# Mutating a minibinder against an Aquitalea type VI secretion protein

Target sequence: MRFVIRQGCRITGRGEVVEGMVDGPTLLGIPVSFIGAKVRCDVCNRIGVIAMAGPRGTLGQNNIKGKTLALSGDLVLCRCPVHPRLIHDCQEWQVAT

Starting binder sequence: QFDLEAALRKLEDAEAPAKIFEQQKRFFRENWDLLDPSTLKVRRIREGGSSRLEIRLKMSNFELVGNARLQ

The predicted pose of the binder on its target:
Amino acid sequence: MRFVIRQGCRITGRGEVVEGMVDGPTLLGIPVSFIGAKVRCDVCNRIGVIAMAGPRGTLGQNNIKGKTLALSGDLVLCRCPVHPRLIHDCQEWQVAT
Amino acid sequence: QFDLEAALRKLEDAEAPAKIFEQQKRFFRENWDLLDPSTLKVRRIREGGSSRLEIRLKMSNFELVGNARLQ
Repeated sequence: MRFVIRQGCRITGRGEVVEGMVDGPTLLGIPVSFIGAKVRCDVCNRIGVIAMAGPRGTLGQNNIKGKTLALSGDLVLCRCPVHPRLIHDCQEWQVAT
Repeated sequence: QFDLEAALRKLEDAEAPAKIFEQQKRFFRENWDLLDPSTLKVRRIREGGSSRLEIRLKMSNFELVGNARLQ
């Protein structure tokens, strides 16, 4: 199982997920994030986007409001030669894969 | 909100600590229109010297699994 990513989650290296779903789920008042959401990478000083990484079963399809949930370990497509990965900040919710 | 009260009753029946109960109540209130409350299952799971509360329910076309560590 993989953890749900919220707006404000950190990434490997340095950076932060800066975008969450509009009208989507919230975890303790913070919107969850999604594939294609913006991430500030502080290593290469670029705004990247979240891309899928690893197996997802049916979660690779549109899940909520036409968007796919971002999960722990997903990639940040920025200018870094090795793409950063998302780090969850909430232990409460995982997605069954 | 009858369905919400039934969901909270399941947490009470599982003896959720007050902090976990309020967090899950907030989660249910914030997300109620996206959840399928008929799929809600709450279990207490023992893991060695500790336990956790497992909360399963569907949202859209996938199942969420919530975990809360207990002392």

The target is a Zn-binding protein involved in type VI secretion, from Aquitalea, possibly a single domain of it. The 71-residue binder lays helix 2 against target loop P25–G29 and target W93. Its strand 3 pairs with the target backbone from E92 to A96, while the residues leading into that strand meet target L59, N63, I64 and L69.

All structures and outcomes here are computed predictions, with no experimental check. Each mutant is compared with the parent sequence, the best design up to that point.

## Q24P/L64F

Once Q24P/L64F is made, the predicted interaction with the target is greatly strengthened. Binder L64 rests only on target W93, whereas F64 reaches target V4, L69, W93 and V95, plausibly filling a hydrophobic patch. Binder P24 largely gives up target W93, and binder Q23 takes over with packing and a hydrogen bond. Binder N67 loses its backbone bond to target E92. The two mutations share the credit, and both enter the parent sequence.

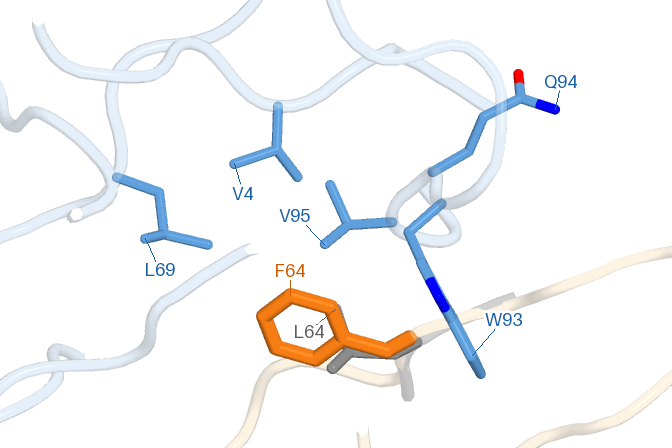
L64F near target V4, L69, W93 and V95, with the old side chain gray, the new one orange and target residues blue. Each close-up shows one of several predicted models, with close polar atoms joined by dashes; the text counts only contacts that most of the models share.

## G66Y

In silico, G66Y should raise affinity for the target. Glycine on strand 3 hardly meets target E92 and W93, while tyrosine lies against both. Binder N67 recovers its backbone bond to target E92, though a few packing contacts go elsewhere. Tyrosine probably both covers more surface and steadies the strand. Y66 is carried forward.

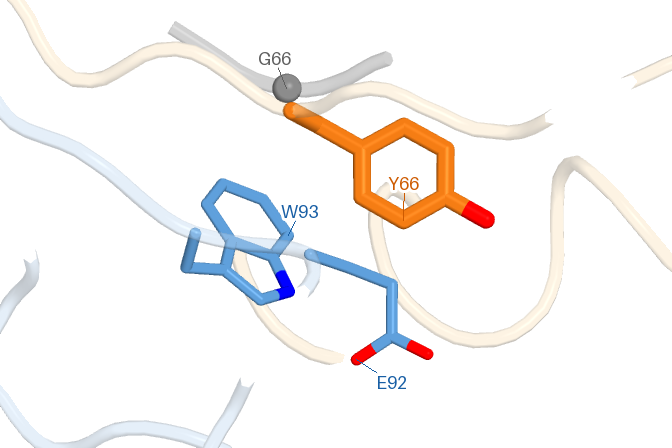
G66Y beside target E92 and W93.

## F27Y/F62D

Once F27Y/F62D is made, the binder is expected to grip the target far more loosely, and no reliable pose emerges. In the parent sequence, F27 on helix 2 contacts target L27 and W93, and F62 on strand 3 contacts target L59, I64, T68, L69 and V95. Adding a hydroxyl and a charge to these largely nonpolar sites could be costly at either one. The pair is dropped.

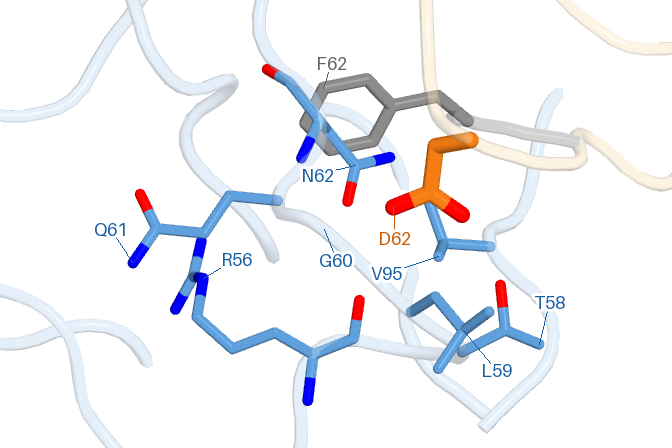
F62D with target R56, T58, L59, N62 and V95.

## E30S

The binder receives E30S, and the predicted outcome for binding is essentially no change. Glutamate on helix 2 hydrogen-bonds to target T26 and the backbone of target L28 and G29, while the shorter serine only grazes T26. Those bonds may be worth little more than the bonds to water they replace. The parent sequence keeps E30.

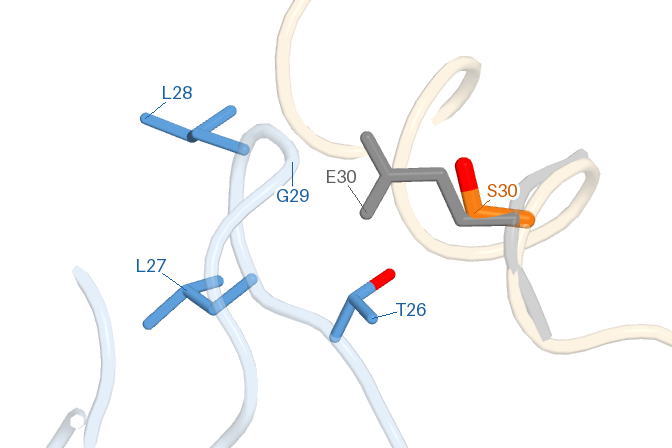
E30S beside target T26 through G29.

## F27L/S60K

Should the binder carry F27L/S60K, its modelled affinity falls. Leucine still touches target L27 and W93, though it may fill the space less well than a ring. In the binder loop, K60 leans on target I64 and loses serine's hydrogen bond to the target N63 backbone. Binder M59 also leaves target I64. Either mutation could be responsible, and neither is kept.

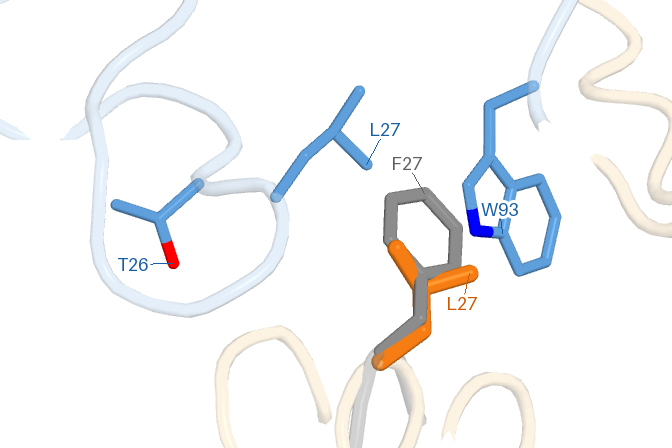
F27L with target T26, L27 and W93.

## F27Y/E63R

Once F27Y/E63R is made, the computed interaction is severely undermined. Binder Y27 retains target L27 and W93, and binder R63 retains the backbone bond to target A96. Binder Q23 stops packing against target W93, but the contacts hardly explain so large a decline. Both F27Y mutants fare badly, which casts suspicion on the hydroxyl without isolating it. The pair is discarded.

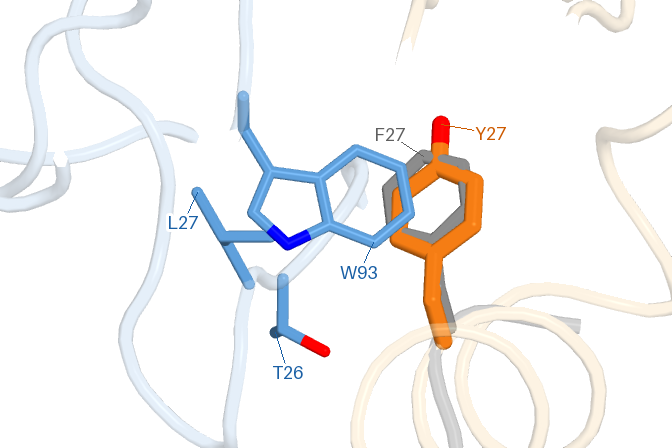
F27Y with target T26, L27 and W93.

## E63T/F64M

In silico, E63T/F64M should leave affinity about where it is. Binder T63 keeps the bond to target A96, as befits a contact made through the backbone. F64, which in the current parent sequence touches target V4, L69 and V95, gives way to a methionine on target W93 and V95. A flexible hydrophobic side chain seems adequate here. The parent sequence stands.

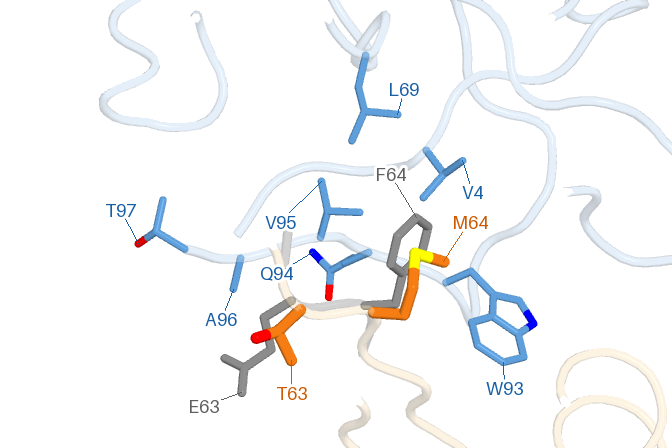
F64M and E63T near target V4, L69, W93, V95 and A96.

## N31D/L34D

With N31D/L34D, the binder is predicted to hold the target far more loosely, without a dependable pose. Binder N31 on helix 2 sits against target P25 and hydrogen-bonds to the target T26 backbone, and loop residue L34 covers target G24 and P25. Aspartate lacks both the amide donor and the nonpolar surface, and might also be repelled by target D23. Neither mutation is retained.

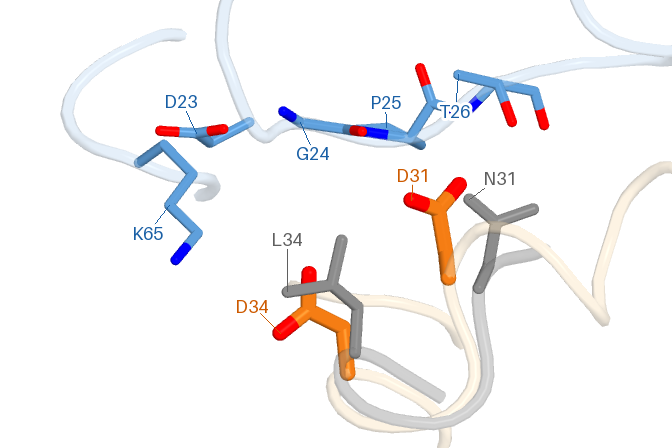
L34D and N31D, laid onto the earlier design's pose, near target D23 through T26 and K65.

## E30V/F64L

The mutations are E30V/F64L, and the modelled outcome is a steep decline in binding. Binder V30 loses glutamate's hydrogen bonds, and L64 trades target V4, L69 and V95 for W93 alone. Binder R26 also lets go of target L28. Since E30S sheds the same glutamate bonds harmlessly, valine's poor fit in a helix, the smaller residue at 64, or both may be responsible. The mutant is set aside.

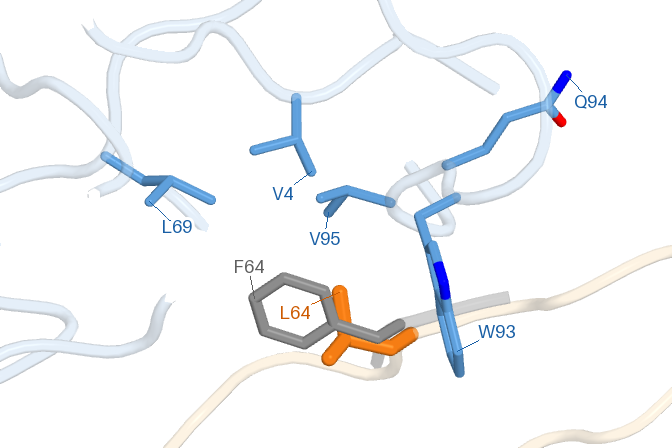
F64L with target V4, L69, W93 and V95.

## S60G/F62A

Should the binder carry S60G/F62A, its predicted affinity holds roughly steady. Binder G60 loses the bond to target N63, and A62 touches only target N62 and I64, giving up most of the ring's contacts. Binder N61 forms a backbone bond with target N63 and binder F64 reaches target I64, which may compensate. The parent sequence is unchanged.

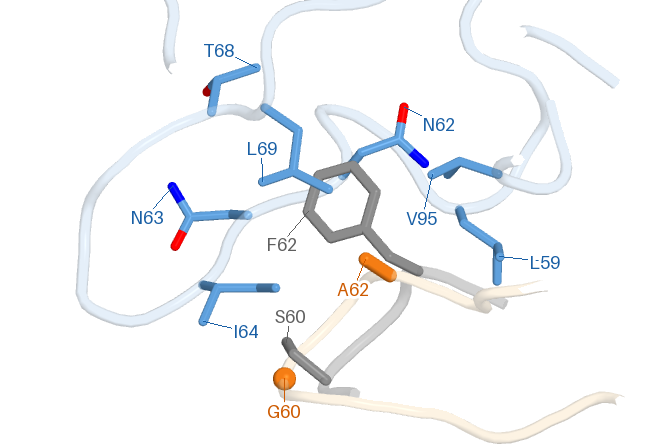
F62A and S60G near target L59, N62, N63, I64, L69 and V95.

## N31H/Y66M

Once N31H/Y66M is made, the predicted interaction is badly weakened, and the binder cannot be placed with confidence. Histidine may be too bulky to copy binder N31's fit against target P25 and T26, and methionine removes the ring lying on target E92 and W93. Their effects cannot be separated, and both are dropped.

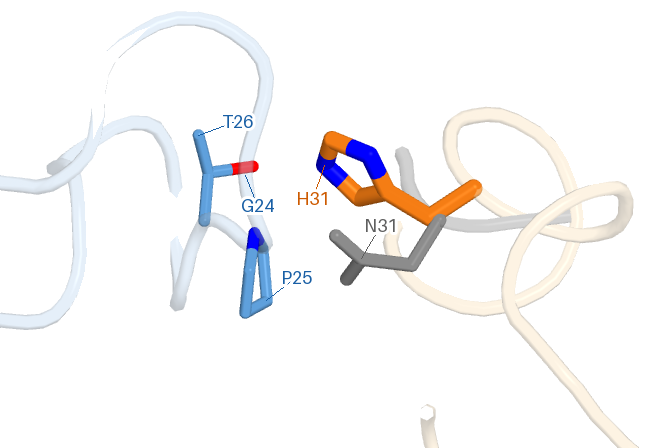
N31H, laid onto the earlier design's pose, beside target G24, P25 and T26.

## Q23E

In silico, Q23E should lower affinity. Glutamine on helix 2 packs against target L28 and W93 and hydrogen-bonds to W93. Glutamate keeps L28 and the bond, but loses the W93 packing and brings a negative charge close to target E92. Repulsion is a likely contributor, and Q23 stays.

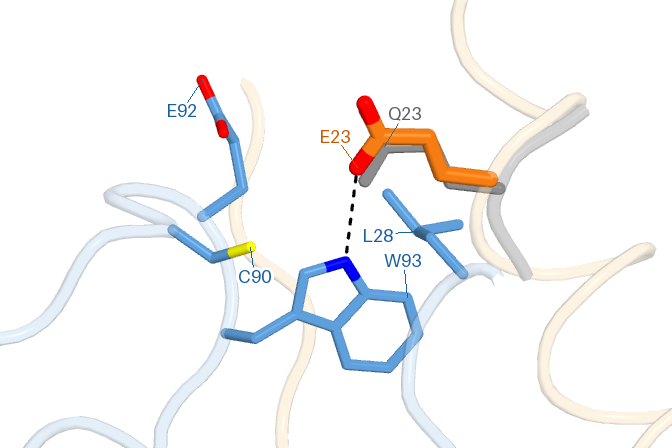
Q23E among target L28, C90, E92 and W93.

## Q23E/F64L

With Q23E/F64L, the binder is expected to grip more loosely than the parent sequence. Binder E23 now touches only target L28, and binder L64 again exchanges target V4, L69 and V95 for W93. The decline is broadly like that of Q23E alone, so F64L shows no clear cost of its own here. Neither is kept.

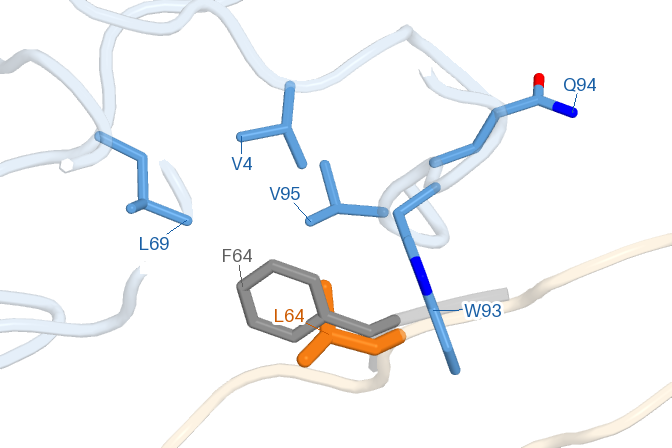
F64L beside target V4, L69, W93 and V95.

## Q23M

The binder is given Q23M, and the computed outcome for binding is a large decline. Methionine contacts target L28, E92 and W93, and binder L57 and F64 also reach W93, but glutamine's hydrogen bond to that residue disappears. The extra packing apparently cannot replace a neutral polar group here. Q23 remains.

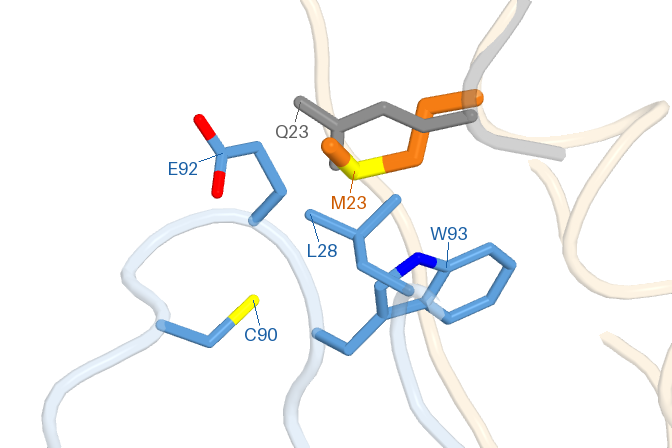
Q23M among target L28, C90, E92 and W93.

## F62W/Y66R

Should the binder carry F62W/Y66R, its modelled affinity stays about level. Binder W62 keeps phenylalanine's partners and adds target L71. Binder R66 still lies on target W93, and forms a salt bridge to target E92 and a hydrogen bond to its backbone. Losses may offset these gains, as binder Q23 leaves target L28, binder R26 loses its bond there, and binder F64 leaves target V4. The parent sequence is retained.

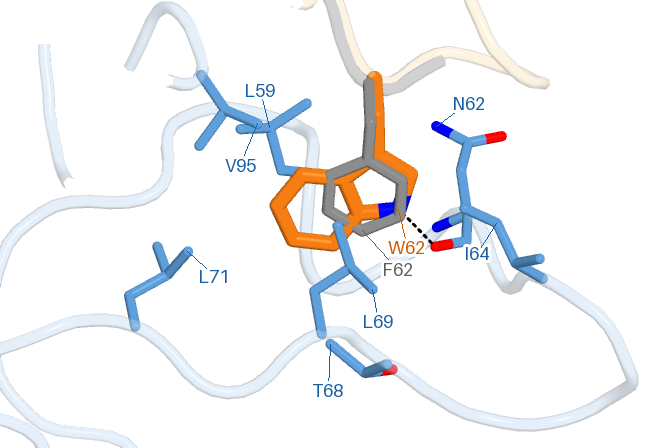
F62W with target L59, I64, T68, L69, L71 and V95.

## L34M/F62V

Once L34M/F62V is made, the predicted interaction is strengthened. Binder M34 keeps target G24 and P25 and extends to target K65. Binder V62 holds target L59, I64, L69 and V95, swapping T68 for N63, while binder F64 shifts from target L69 to I64. Methionine's reach and valine's preference for strands could each help. Both join the parent sequence.

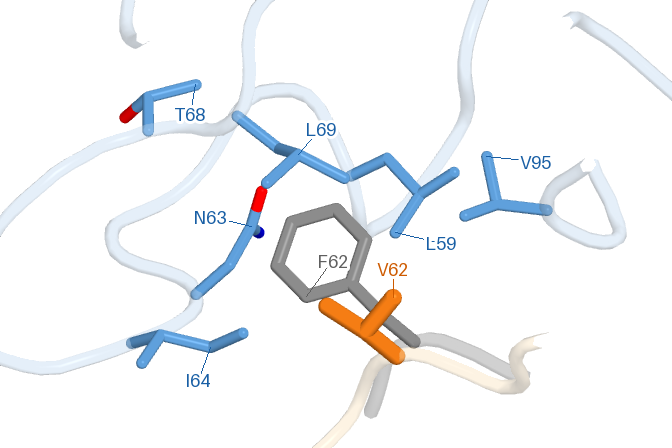
F62V with target L59, N63, I64, L69 and V95.

## F27D

In silico, F27D should lower affinity sharply. Aspartate still touches target L27 and W93, and adds hydrogen bonds to W93 and the target L28 backbone. However, binder Q23 loses its hold on target W93, and binder R26 loses its bond to target L28. Stripping water from a charge in this nonpolar site probably costs more than the new bonds return. F27 stays.

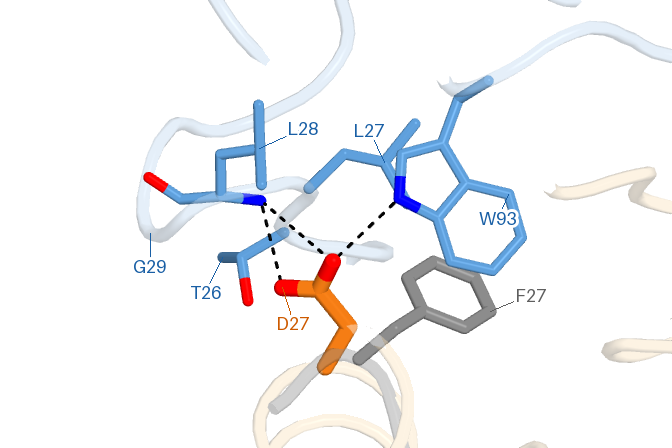
F27D with target T26 through G29 and W93.

## F27D/A68E

With F27D/A68E, the binder is predicted to grip far more loosely, and no credible pose is found. Binder A68 on strand 3 has no consistent target contact in the parent sequence. Losing F27 from target L27 and W93 is already very damaging alone, so the role of A68E is unclear. The pair is dropped.

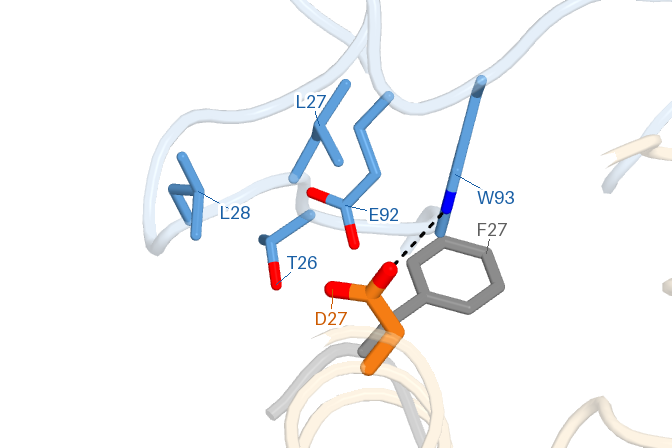
F27D near target T26, L27, L28, E92 and W93.

## The final design

The best design is the L34M/F62V mutant, which carries Q24P/L34M/F62V/L64F/G66Y relative to the start. It is predicted to bind far better than the starting design, and its interface is modelled with confidence.

Final binder sequence: QFDLEAALRKLEDAEAPAKIFEQPKRFFRENWDMLDPSTLKVRRIREGGSSRLEIRLKMSNVEFVYNARLQ

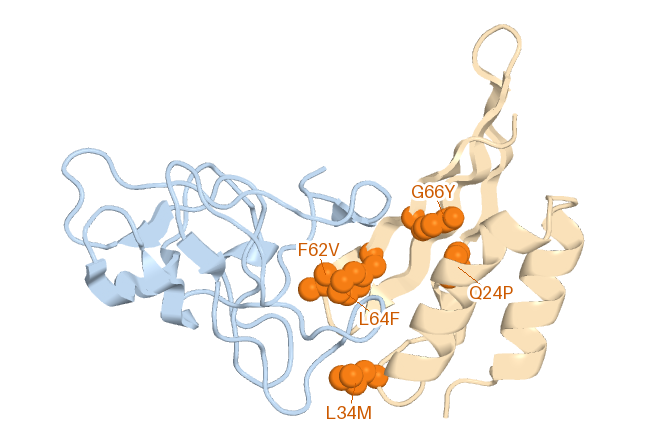
The final complex, with the target pale blue, the binder pale orange and side chains that differ from the start as orange spheres.

## What this target wants

On helix 2, the predictions favor phenylalanine at binder position 27, against target L27 and W93, and glutamine at 23, offering W93 a neutral hydrogen-bonding partner. Every mutant altering either position fares worse, even when it gains contacts. Beside target P25 and T26, they favor N31 and a hydrophobic residue at 34, although these are only tested in pairs. The hydrogen bonds of binder E30 appear dispensable.

On strand 3, they favor backbone pairing with target E92, Q94 and A96, supported by hydrophobic side chains. Binder position 62 accepts a range of sizes, with valine in the best design. Position 64 suits phenylalanine or methionine facing target V95. Position 66 does better with tyrosine than glycine over target E92 and W93, and arginine is tolerated there alongside W62.

The clearest things to avoid, by these predictions, are aspartate at binder position 27 and glutamate or methionine at 23. Aspartate at 31, 34 or 62 and tyrosine at 27 are also suspect, though each appears only together with another mutation.